The target was the DUF4325 domain-containing protein from Leptospira, possibly a single domain of it.

Target sequence: MVLKLLDYVSNGSSAMEGNEIFEILLNLLETNENISISFKGLGAVSSSFVNSAFIRLLDKYSFNEIQKRIKFIDTLKIHNNLIKQRFQFETSTRLTNTKV

Starting nanobody, numbered sequentially along the chain: QVQLQESGGGLVQAGGSLRLSCAASGGTSSINDMGWFRQAPGKEREFVAASLWRGGSTYYADSVRGRFTISRDNAKNTVYLEMNSLKPEDTAVYYCAAARDDPFGVEDESEYDFWGQGTQVTVSS

Predicted complex (target, then binder):
């Protein structure tokens, strides 16, 4: 299953666009074992977008499950770096801070 | 320790075909995810194709989609890259790669733990 981000967002610059992608991903994960997320045609995206669309999945799925079931394709290095940085930061922070 | 050995490179005229092979050997039966990267002189290494979950899912760079086919023989722990309609732009050293854990960014070379020595593919006009 391939989700093309440009079918739903203008440029990946806002949390609002991210929230829309998040809701779509929740539905797709209920009916698909694996999802490929295509960044084709996108330039730089914001951390607000990445947080709202993808990092938020940690609220419902373990990082290991997300890593197994979601793949990012057609990406630029800037996309890969941002996504990795945000997941690495958030998983580390949640392990040390989630028991408040 | 896992060792990867590529073969099948060579010189071919534009429009021609080659088939690359990559055999995995050594200490693990758990290599599920293998792929191909390439590096032209003076350029960064770039993703070509990947076969994840022992061939259950395949991924291609846009530049090769429709022309290249990745396949896998799980009994031989070997991945193949069938390259058709070759162009001079495909000239590069082709590297086989394997991941210990499923890659998150399929095209991100840093997620692949094991690498072959590379095989030269040269496409003449």
């Amino acid at each position: 299953m391939v989700l093309k981000l440009l079918d739903y967002v203008s440029n990946g610059s806002s949390a609002m666009e991210g929230n829309e992608i998040f809701e779509i991903l929740l539905n797709l994960l209920e009916t698909n074992e694996n999802i490929s997320i295509s960044f084709k045609g996108l330039g730089a995206v914001s951390s607000s977008f990445v947080n709202s669309a993808f990092i938020r999945l940690l609220d419902k799925y373990s990082f290991n499950e997300i890593q197994k079931r979601i793949k990012f394709i057609d990406t630029l290095k800037i996309h890969n770096n941002l996504i990795k940085q945000r997941f690495q930061f958030e998983t580390s922070t949640r392990l040390t801070n989630t028991k408040v | 320790q896992v060792q990867l050995q590529e073969s099948g490179g060579g010189l071919v005229q534009a429009g021609g075909s080659l088939r690359l092979s990559c055999a995995a050997s050594g200490g693990t039966s758990s290599i599920n995810d293998m792929g191909w990267f390439r590096q032209a002189p003076g350029k960064e290494r770039e993703f070509v194709a990947a076969s994840l979950w022992r061939g259950g899912s395949t991924y291609y760079a846009d530049s090769v989609r429709g022309r290249f086919t990745i396949s896998r023989d799980n009994a031989k722990n070997t991945v193949y890259l069938e390259m058709n309609s070759l162009k001079p732009e495909d000239t590069a050293v082709y590297y086989c790669a394997a991941a210990r854990d499923d890659p998150f960014g399929v095209e991100d070379e840093s997620e692949y733990d094991f690498w072959g020595q590379g095989t030269q593919v040269t496409v003449s006009s």

All structures and binding effects described here came from computation, and none was measured.

## Round 1: Position 108

The first swap changed the binder's aspartate 108 to arginine, and binding was predicted to be compromised. Asp108, in the CDR3 loop, had formed a salt bridge with Lys84 on a target helix. The variant had no reliable docking position, plausibly because a pairing of opposite charges had become a meeting of positive ones. The starting design remained the parent, the best design so far and the basis for the next swap.

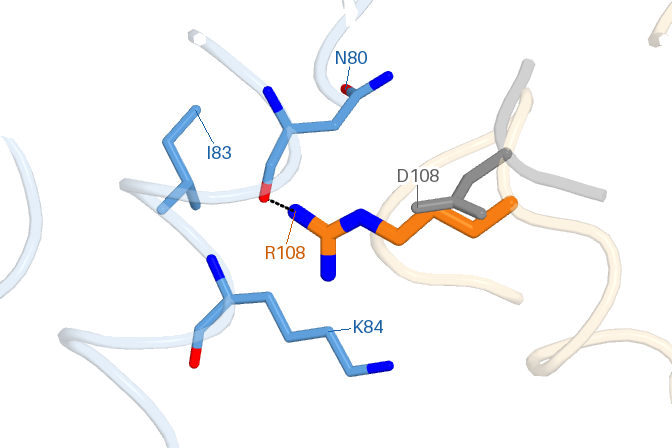
Aspartate 108 to arginine near target Asn80, Ile83 and Lys84, with the old side chain gray, the new one orange and target residues blue. The close-ups each come from a single predicted structure, whose polar contacts are dashed; the description keeps to bonds found in a majority of the models.

## Round 2: Position 105

Changing glycine 105 to leucine produced tighter predicted binding. This CDR3 glycine had only grazed the target's Phe72. Leucine packed against Phe72 on a target strand and Asn80, Ile83 and Lys84 on a helix, while the binder's Asp108 gained contact with Asn80. A nonpolar side chain apparently filled space that glycine had left empty. The variant became the parent.

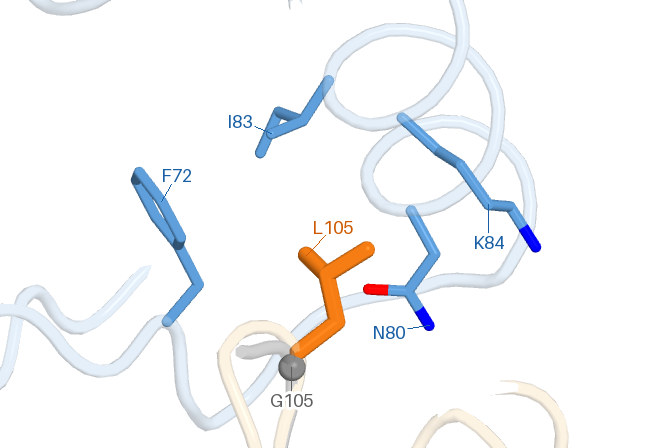
Glycine 105 to leucine, with target Phe72, Asn80, Ile83 and Lys84.

## Round 3: Position 108

With aspartate 108 changed to histidine, the modelled interaction was strongly disfavoured. The parent's aspartate lay against the target's Asn80 and paired with Lys84, whereas the variant could not be placed with confidence. Histidine is polar but mostly uncharged at neutral pH, so it was probably a poor substitute for a carboxylate. The swap was discarded.

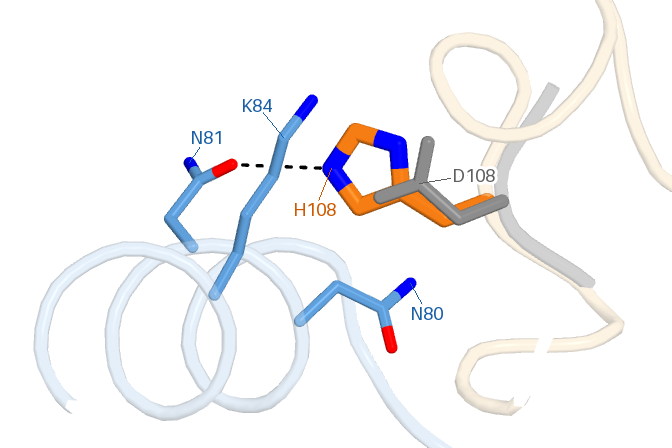
Aspartate 108 to histidine, with target Asn80, Asn81 and Lys84.

## Round 4: Position 108

Next came aspartate 108 to isoleucine, which greatly worsened predicted binding. No dependable complex emerged. Isoleucine offered hydrocarbon surface for packing near the target's Asn80, but nothing to balance the charge of Lys84, which suggested that packing alone was insufficient here. The parent kept Asp108.

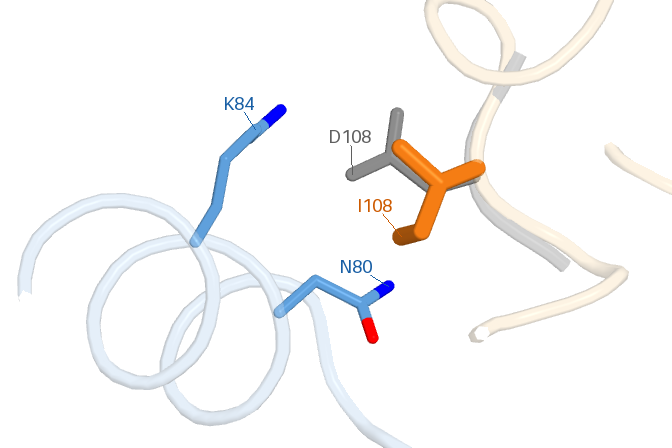
Aspartate 108 to isoleucine, overlaid on the parent's pose, with target Asn80 and Lys84.

## Round 5: Positions 102, 103 and 104

When aspartate 102 to tyrosine, proline 103 to arginine and phenylalanine 104 to serine were combined, predicted binding was severely compromised. In the parent's CDR3, Asp102 brushed the target's Gln67, Lys68 and Lys71, and Pro103 made a backbone hydrogen bond to Lys71. Phe104 nestled among target Phe63, Ile66, Gln67, Ile70, Phe72 and Phe87, its backbone hydrogen-bonded to that of Phe72.

The variant had no trustworthy pose. Serine may have left the largely nonpolar pocket empty, and arginine brought positive charge near Lys71, but the effects could not be separated. All three swaps were dropped.

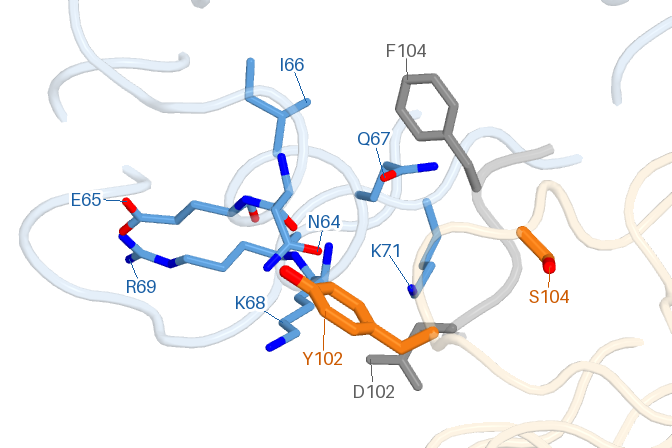
Phenylalanine 104 to serine and aspartate 102 to tyrosine, overlaid on the parent's pose, with target residues including Ile66, Gln67, Lys68 and Lys71.

## Round 6: Position 104

On its own, phenylalanine 104 to glutamine produced much weaker predicted binding. The prediction no longer settled on a clear complex. Glutamine has reasonable length, but its amide is costly to bury without hydrogen-bond partners, and the target's Phe63, Phe72 and Phe87 probably called for a more hydrophobic occupant. The parent was retained.

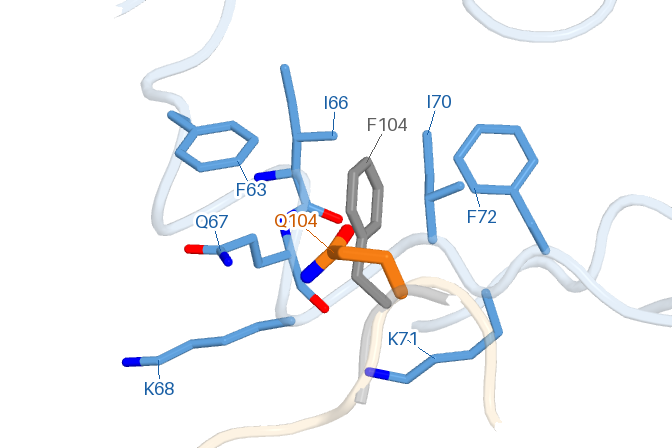
Phenylalanine 104 to glutamine, overlaid on the parent's pose, with target residues including Phe63, Ile66, Gln67, Ile70 and Phe72.

## Round 7: Positions 52, 104 and 105

Under the combination of leucine 52 to histidine, phenylalanine 104 to tyrosine and leucine 105 to tryptophan, the computed interaction was heavily disfavoured. Leu52, in CDR2, had rested against the target's Lys71, while Phe104 and Leu105 both packed against Phe72. The variant's placement was uncertain. Tryptophan may have been too bulky for the space leucine filled, or histidine a poorer packing partner for Lys71, but this round could not single out a cause. The set was rejected.

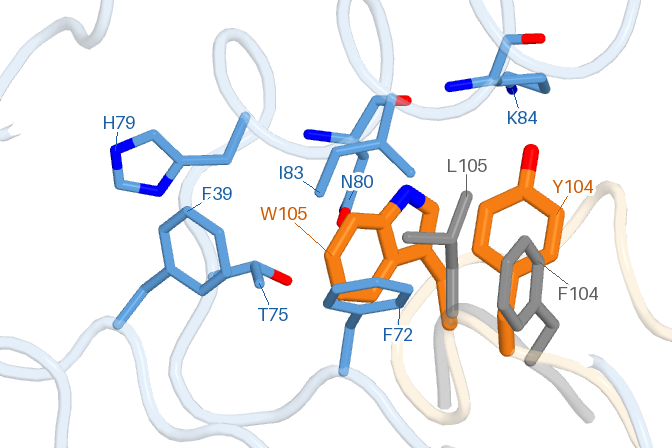
Phenylalanine 104 to tyrosine and leucine 105 to tryptophan, overlaid on the parent's pose, with target residues including Phe72, Asn80, Ile83 and Lys84.

## Round 8: Position 104

The next swap was phenylalanine 104 to leucine, which left predicted binding about the same. Leucine kept the packing against target Phe63, Ile70, Phe72 and Phe87 and the backbone hydrogen bond with Phe72, though it no longer reached Ile66 or Gln67. The binder's Asp108 gained packing against Lys84. Set beside glutamine, this suggested that the pocket needed nonpolar bulk but not necessarily a ring. With no clear gain, the parent kept phenylalanine.

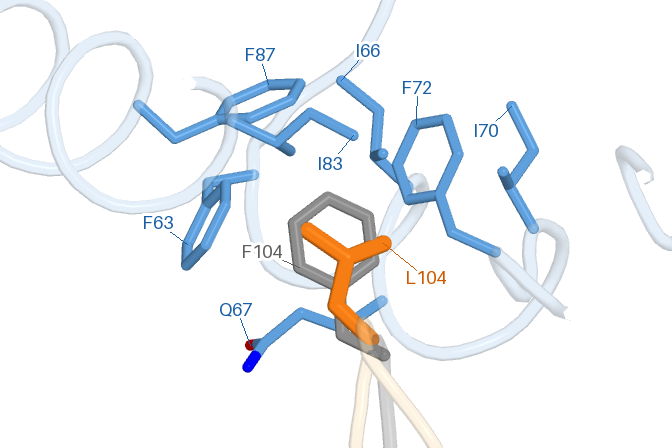
Phenylalanine 104 to leucine, with target residues including Phe63, Ile70, Phe72 and Phe87.

## Round 9: Positions 52, 59 and 107

Once leucine 52 to aspartate, tyrosine 59 to aspartate and glutamate 107 to lysine were made together, binding was expected to be badly compromised. In the parent, Leu52 packed against the target's Lys71, and Tyr59, also in CDR2, lay on Ile73 and hydrogen-bonded to Ser36. Glu107, in CDR3, hydrogen-bonded to the backbone of target Asp74 despite their like charges.

No credible complex was found. Lysine beside Asp74 and aspartate beside Lys71 looked complementary in charge, but the lost packing and hydrogen bonds may have mattered more. No individual swap could be blamed, and none was kept.

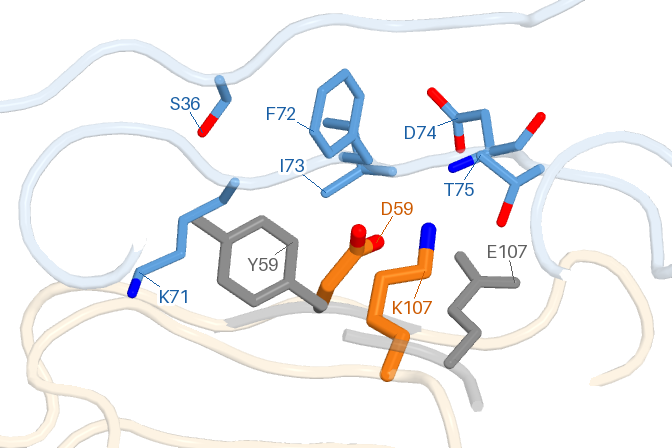
Glutamate 107 to lysine and tyrosine 59 to aspartate, overlaid on the parent's pose, with target residues including Ser36, Lys71, Ile73 and Asp74.

## Round 10: Position 108

Changing aspartate 108 to valine gave far weaker binding in the model. Valine is close to aspartate in size, yet the variant lacked a well-defined position on the target. Arginine, histidine, isoleucine and valine differed widely, but all removed the negative charge facing the target's Lys84, making the lost salt bridge the simplest shared explanation. Asp108 stayed.

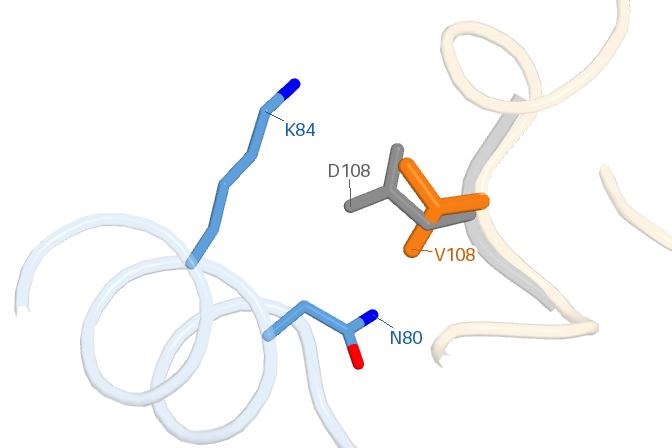
Aspartate 108 to valine, with target Asn80 and Lys84.

## Round 11: Position 104

With phenylalanine 104 to tyrosine as the only swap, the predicted interaction was favoured. Tyrosine retained packing against target Phe63, Gln67, Phe72 and Phe87 and the backbone bond with Phe72, while contacts with Ile66 and Ile70 dropped away. The binder's Asp102 now packed against Gln67.

The ring presumably preserved the nonpolar fit, but the hydroxyl showed no new hydrogen bond, and the contacts did not fully explain the gain. The variant became the parent. It also suggested that the loss in round 7 had come from the accompanying swaps or their combination with tyrosine.

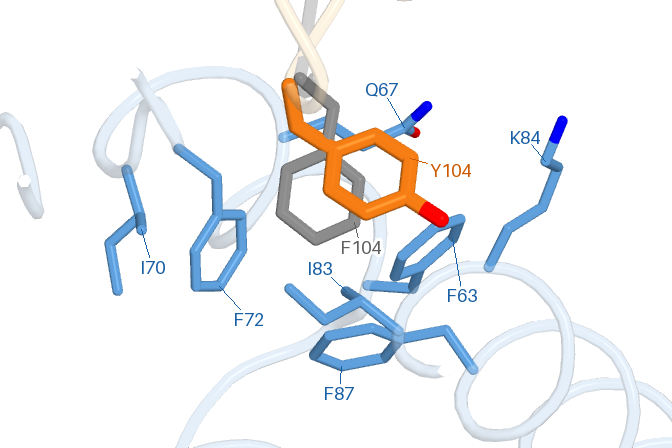
Phenylalanine 104 to tyrosine, with target residues including Phe63, Gln67, Phe72 and Phe87.

## Round 12: Positions 32, 57 and 111

This round combined asparagine 32 to leucine, serine 57 to arginine and glutamate 111 to leucine, which together improved predicted binding. None of the old residues had touched the target consistently. Arg57, in CDR2, now reached Asn34 on a target strand, and Leu111, in CDR3, just grazed Lys84. Leu32, in CDR1, still made no lasting contact, and the binder's Pro103 lost its backbone hydrogen bond to Lys71. Added contact at the rim may have helped, but no one swap could be credited. All three passed into the new parent.

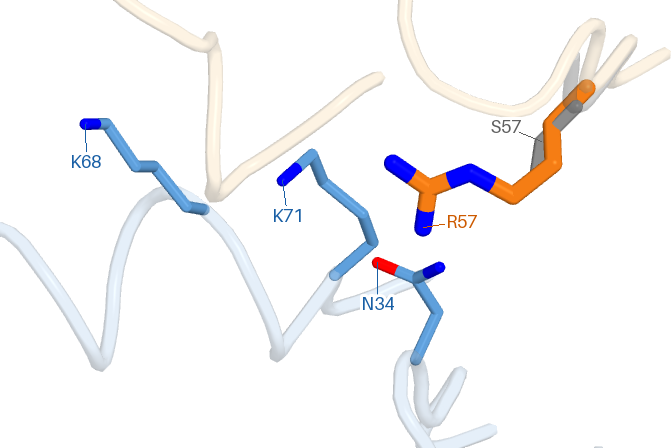
Serine 57 to arginine, with target Asn34, Lys68 and Lys71.

## Round 13: Position 105

When leucine 105 to glycine was tried, predicted binding was sharply compromised. The swap removed the side chain that packed against target Phe72, Asn80, Ile83 and Lys84, and the complex became uncertain. Although the starting design had docked with glycine here, this reversal agreed with round 2: leucine probably helped by filling the space between strand and helix, and perhaps by stiffening the loop. Leu105 was retained.

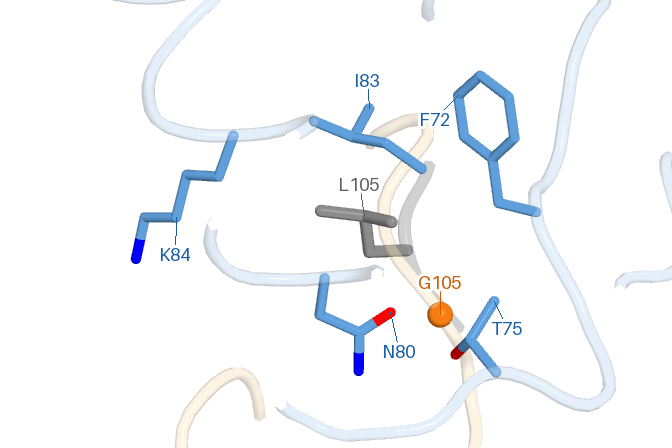
Leucine 105 to glycine, with target Phe72, Thr75, Asn80, Ile83 and Lys84.

## Round 14: Position 103

The swap of proline 103 to valine yielded tighter computed binding. In the parent, proline only skimmed the target's Lys71, whereas valine restored the backbone hydrogen bond to that residue. No new side-chain packing appeared. Proline had made this bond in earlier designs, so valine, which favours extended backbones, may simply have made the geometry easier to hold. The variant became the parent.

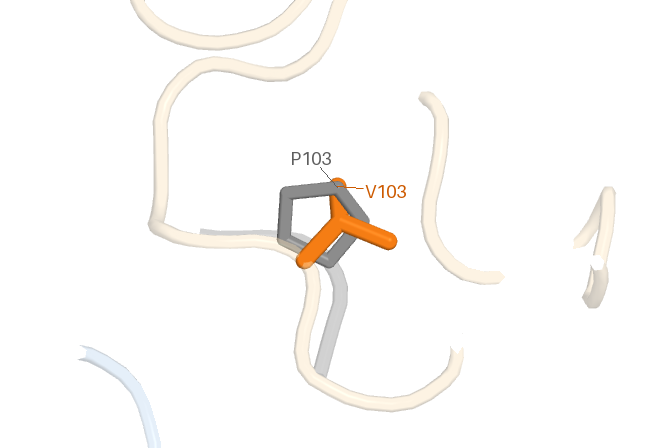
Proline 103 to valine, with no target residue near enough to be drawn.

## Round 15: Positions 101, 106 and 111

Under the joint swaps of aspartate 101 to phenylalanine, valine 106 to threonine and leucine 111 to isoleucine, the modelled interaction was strongly disfavoured. Of these CDR3 residues, Asp101 had no persistent target contact and Leu111 only brushed Lys84, but Val106 packed against Ile73 and shared a backbone hydrogen bond with Phe72. The variant could not be docked reliably. Threonine's hydroxyl may have spoiled a nonpolar contact, or the other swaps may have reshaped the loop. The cause stayed unresolved, and the parent stood.

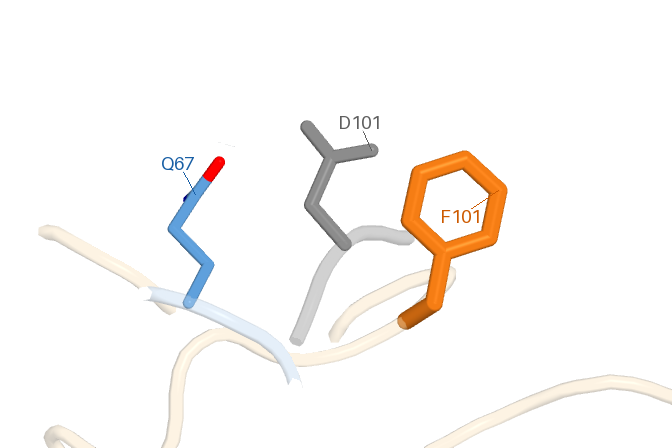
Aspartate 101 to phenylalanine, overlaid on the parent's pose, with target Gln67.

## Round 16: Position 54

Then came arginine 54 to methionine, which greatly worsened predicted binding. Arg54, in CDR2, packed against the target's Lys68 even though both were positively charged. Methionine might have relieved the repulsion while keeping the packing, yet no convincing complex resulted. The contacts did not explain this loss. Arginine was kept.

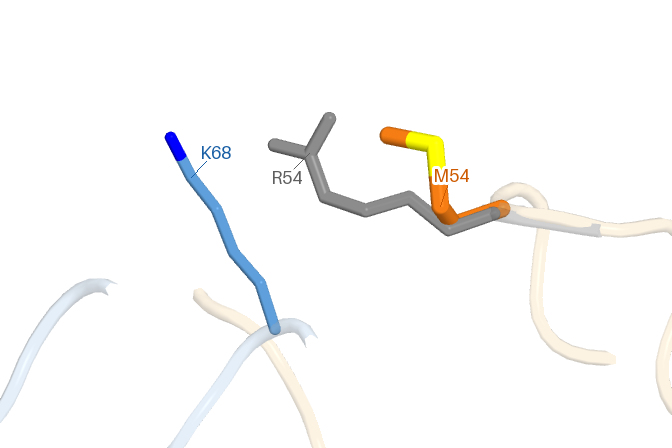
Arginine 54 to methionine, overlaid on the parent's pose, with target Lys68.

## Round 17: Position 59

With tyrosine 59 changed to proline, binding was predicted to be severely compromised. Tyr59 had hydrogen-bonded to the target's Ser36 and packed against Lys71 and Ile73, while the variant had no secure placement. Proline lacks both the aromatic face and the hydroxyl, and it may also have distorted the binder's backbone. The swap was not carried forward.

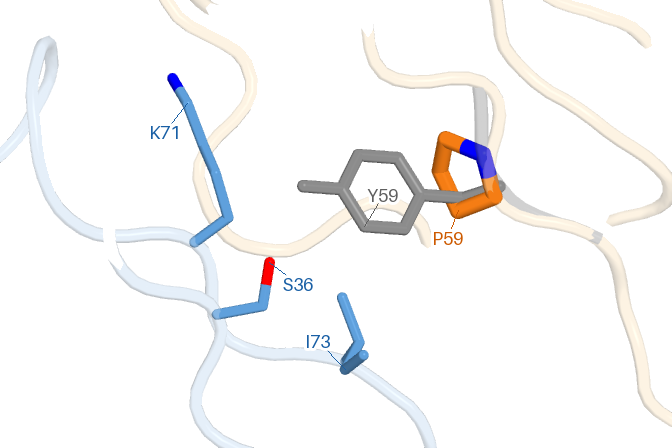
Tyrosine 59 to proline, overlaid on the parent's pose, with target Ser36, Lys71 and Ile73.

## The resulting design

The best design was the parent established in round 14, which carried Leu32, Arg57, Val103, Tyr104, Leu105 and Leu111. Its interface was modelled with confidence, and its predicted binding was far better than that of the starting nanobody.

Final sequence: QVQLQESGGGLVQAGGSLRLSCAASGGTSSILDMGWFRQAPGKEREFVAASLWRGGRTYYADSVRGRFTISRDNAKNTVYLEMNSLKPEDTAVYYCAAARDDVYLVEDESLYDFWGQGTQVTVSS

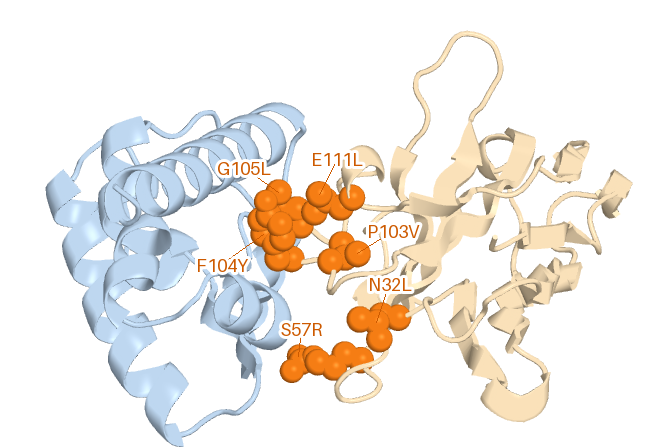
The whole final complex, with the target pale blue, the binder pale orange and the side chains that differ from the start as orange spheres.

The predictions favoured a CDR3 lying along the target's strand from Lys71 to Ile73, held by backbone hydrogen bonds from binder positions 103, 104 and 106. Valine outperformed proline at 103. Position 104 needed a sizeable hydrophobic group against target Phe63 and Phe72: tyrosine did best, phenylalanine and leucine served, and glutamine did poorly. Position 105 favoured leucine against Phe72, Asn80, Ile83 and Lys84. Position 108 favoured aspartate opposite Lys84, to which the binder's Ser110 also hydrogen-bonded.

Around this core, the models supported keeping Tyr59 against the target's Ser36, Lys71 and Ile73, and Arg54 beside Lys68. The binder's Leu52, Val106 and Glu107 also contacted the target, but were changed only in groups, so their individual importance remained uncertain. The same held for the retained Leu32, Arg57 and Leu111. Framework residues Glu44, Asp62 and Arg65 formed salt bridges with target Lys77, Lys40 and Asp74, respectively, and were never varied.

The predictions argued against removing the negative charge at 108, putting a polar amide at 104, emptying position 105 or placing proline at 59. They also cautioned against replacing a residue merely because it sat near a like charge, since its packing or hydrogen bonds could be worth more than the repulsion cost.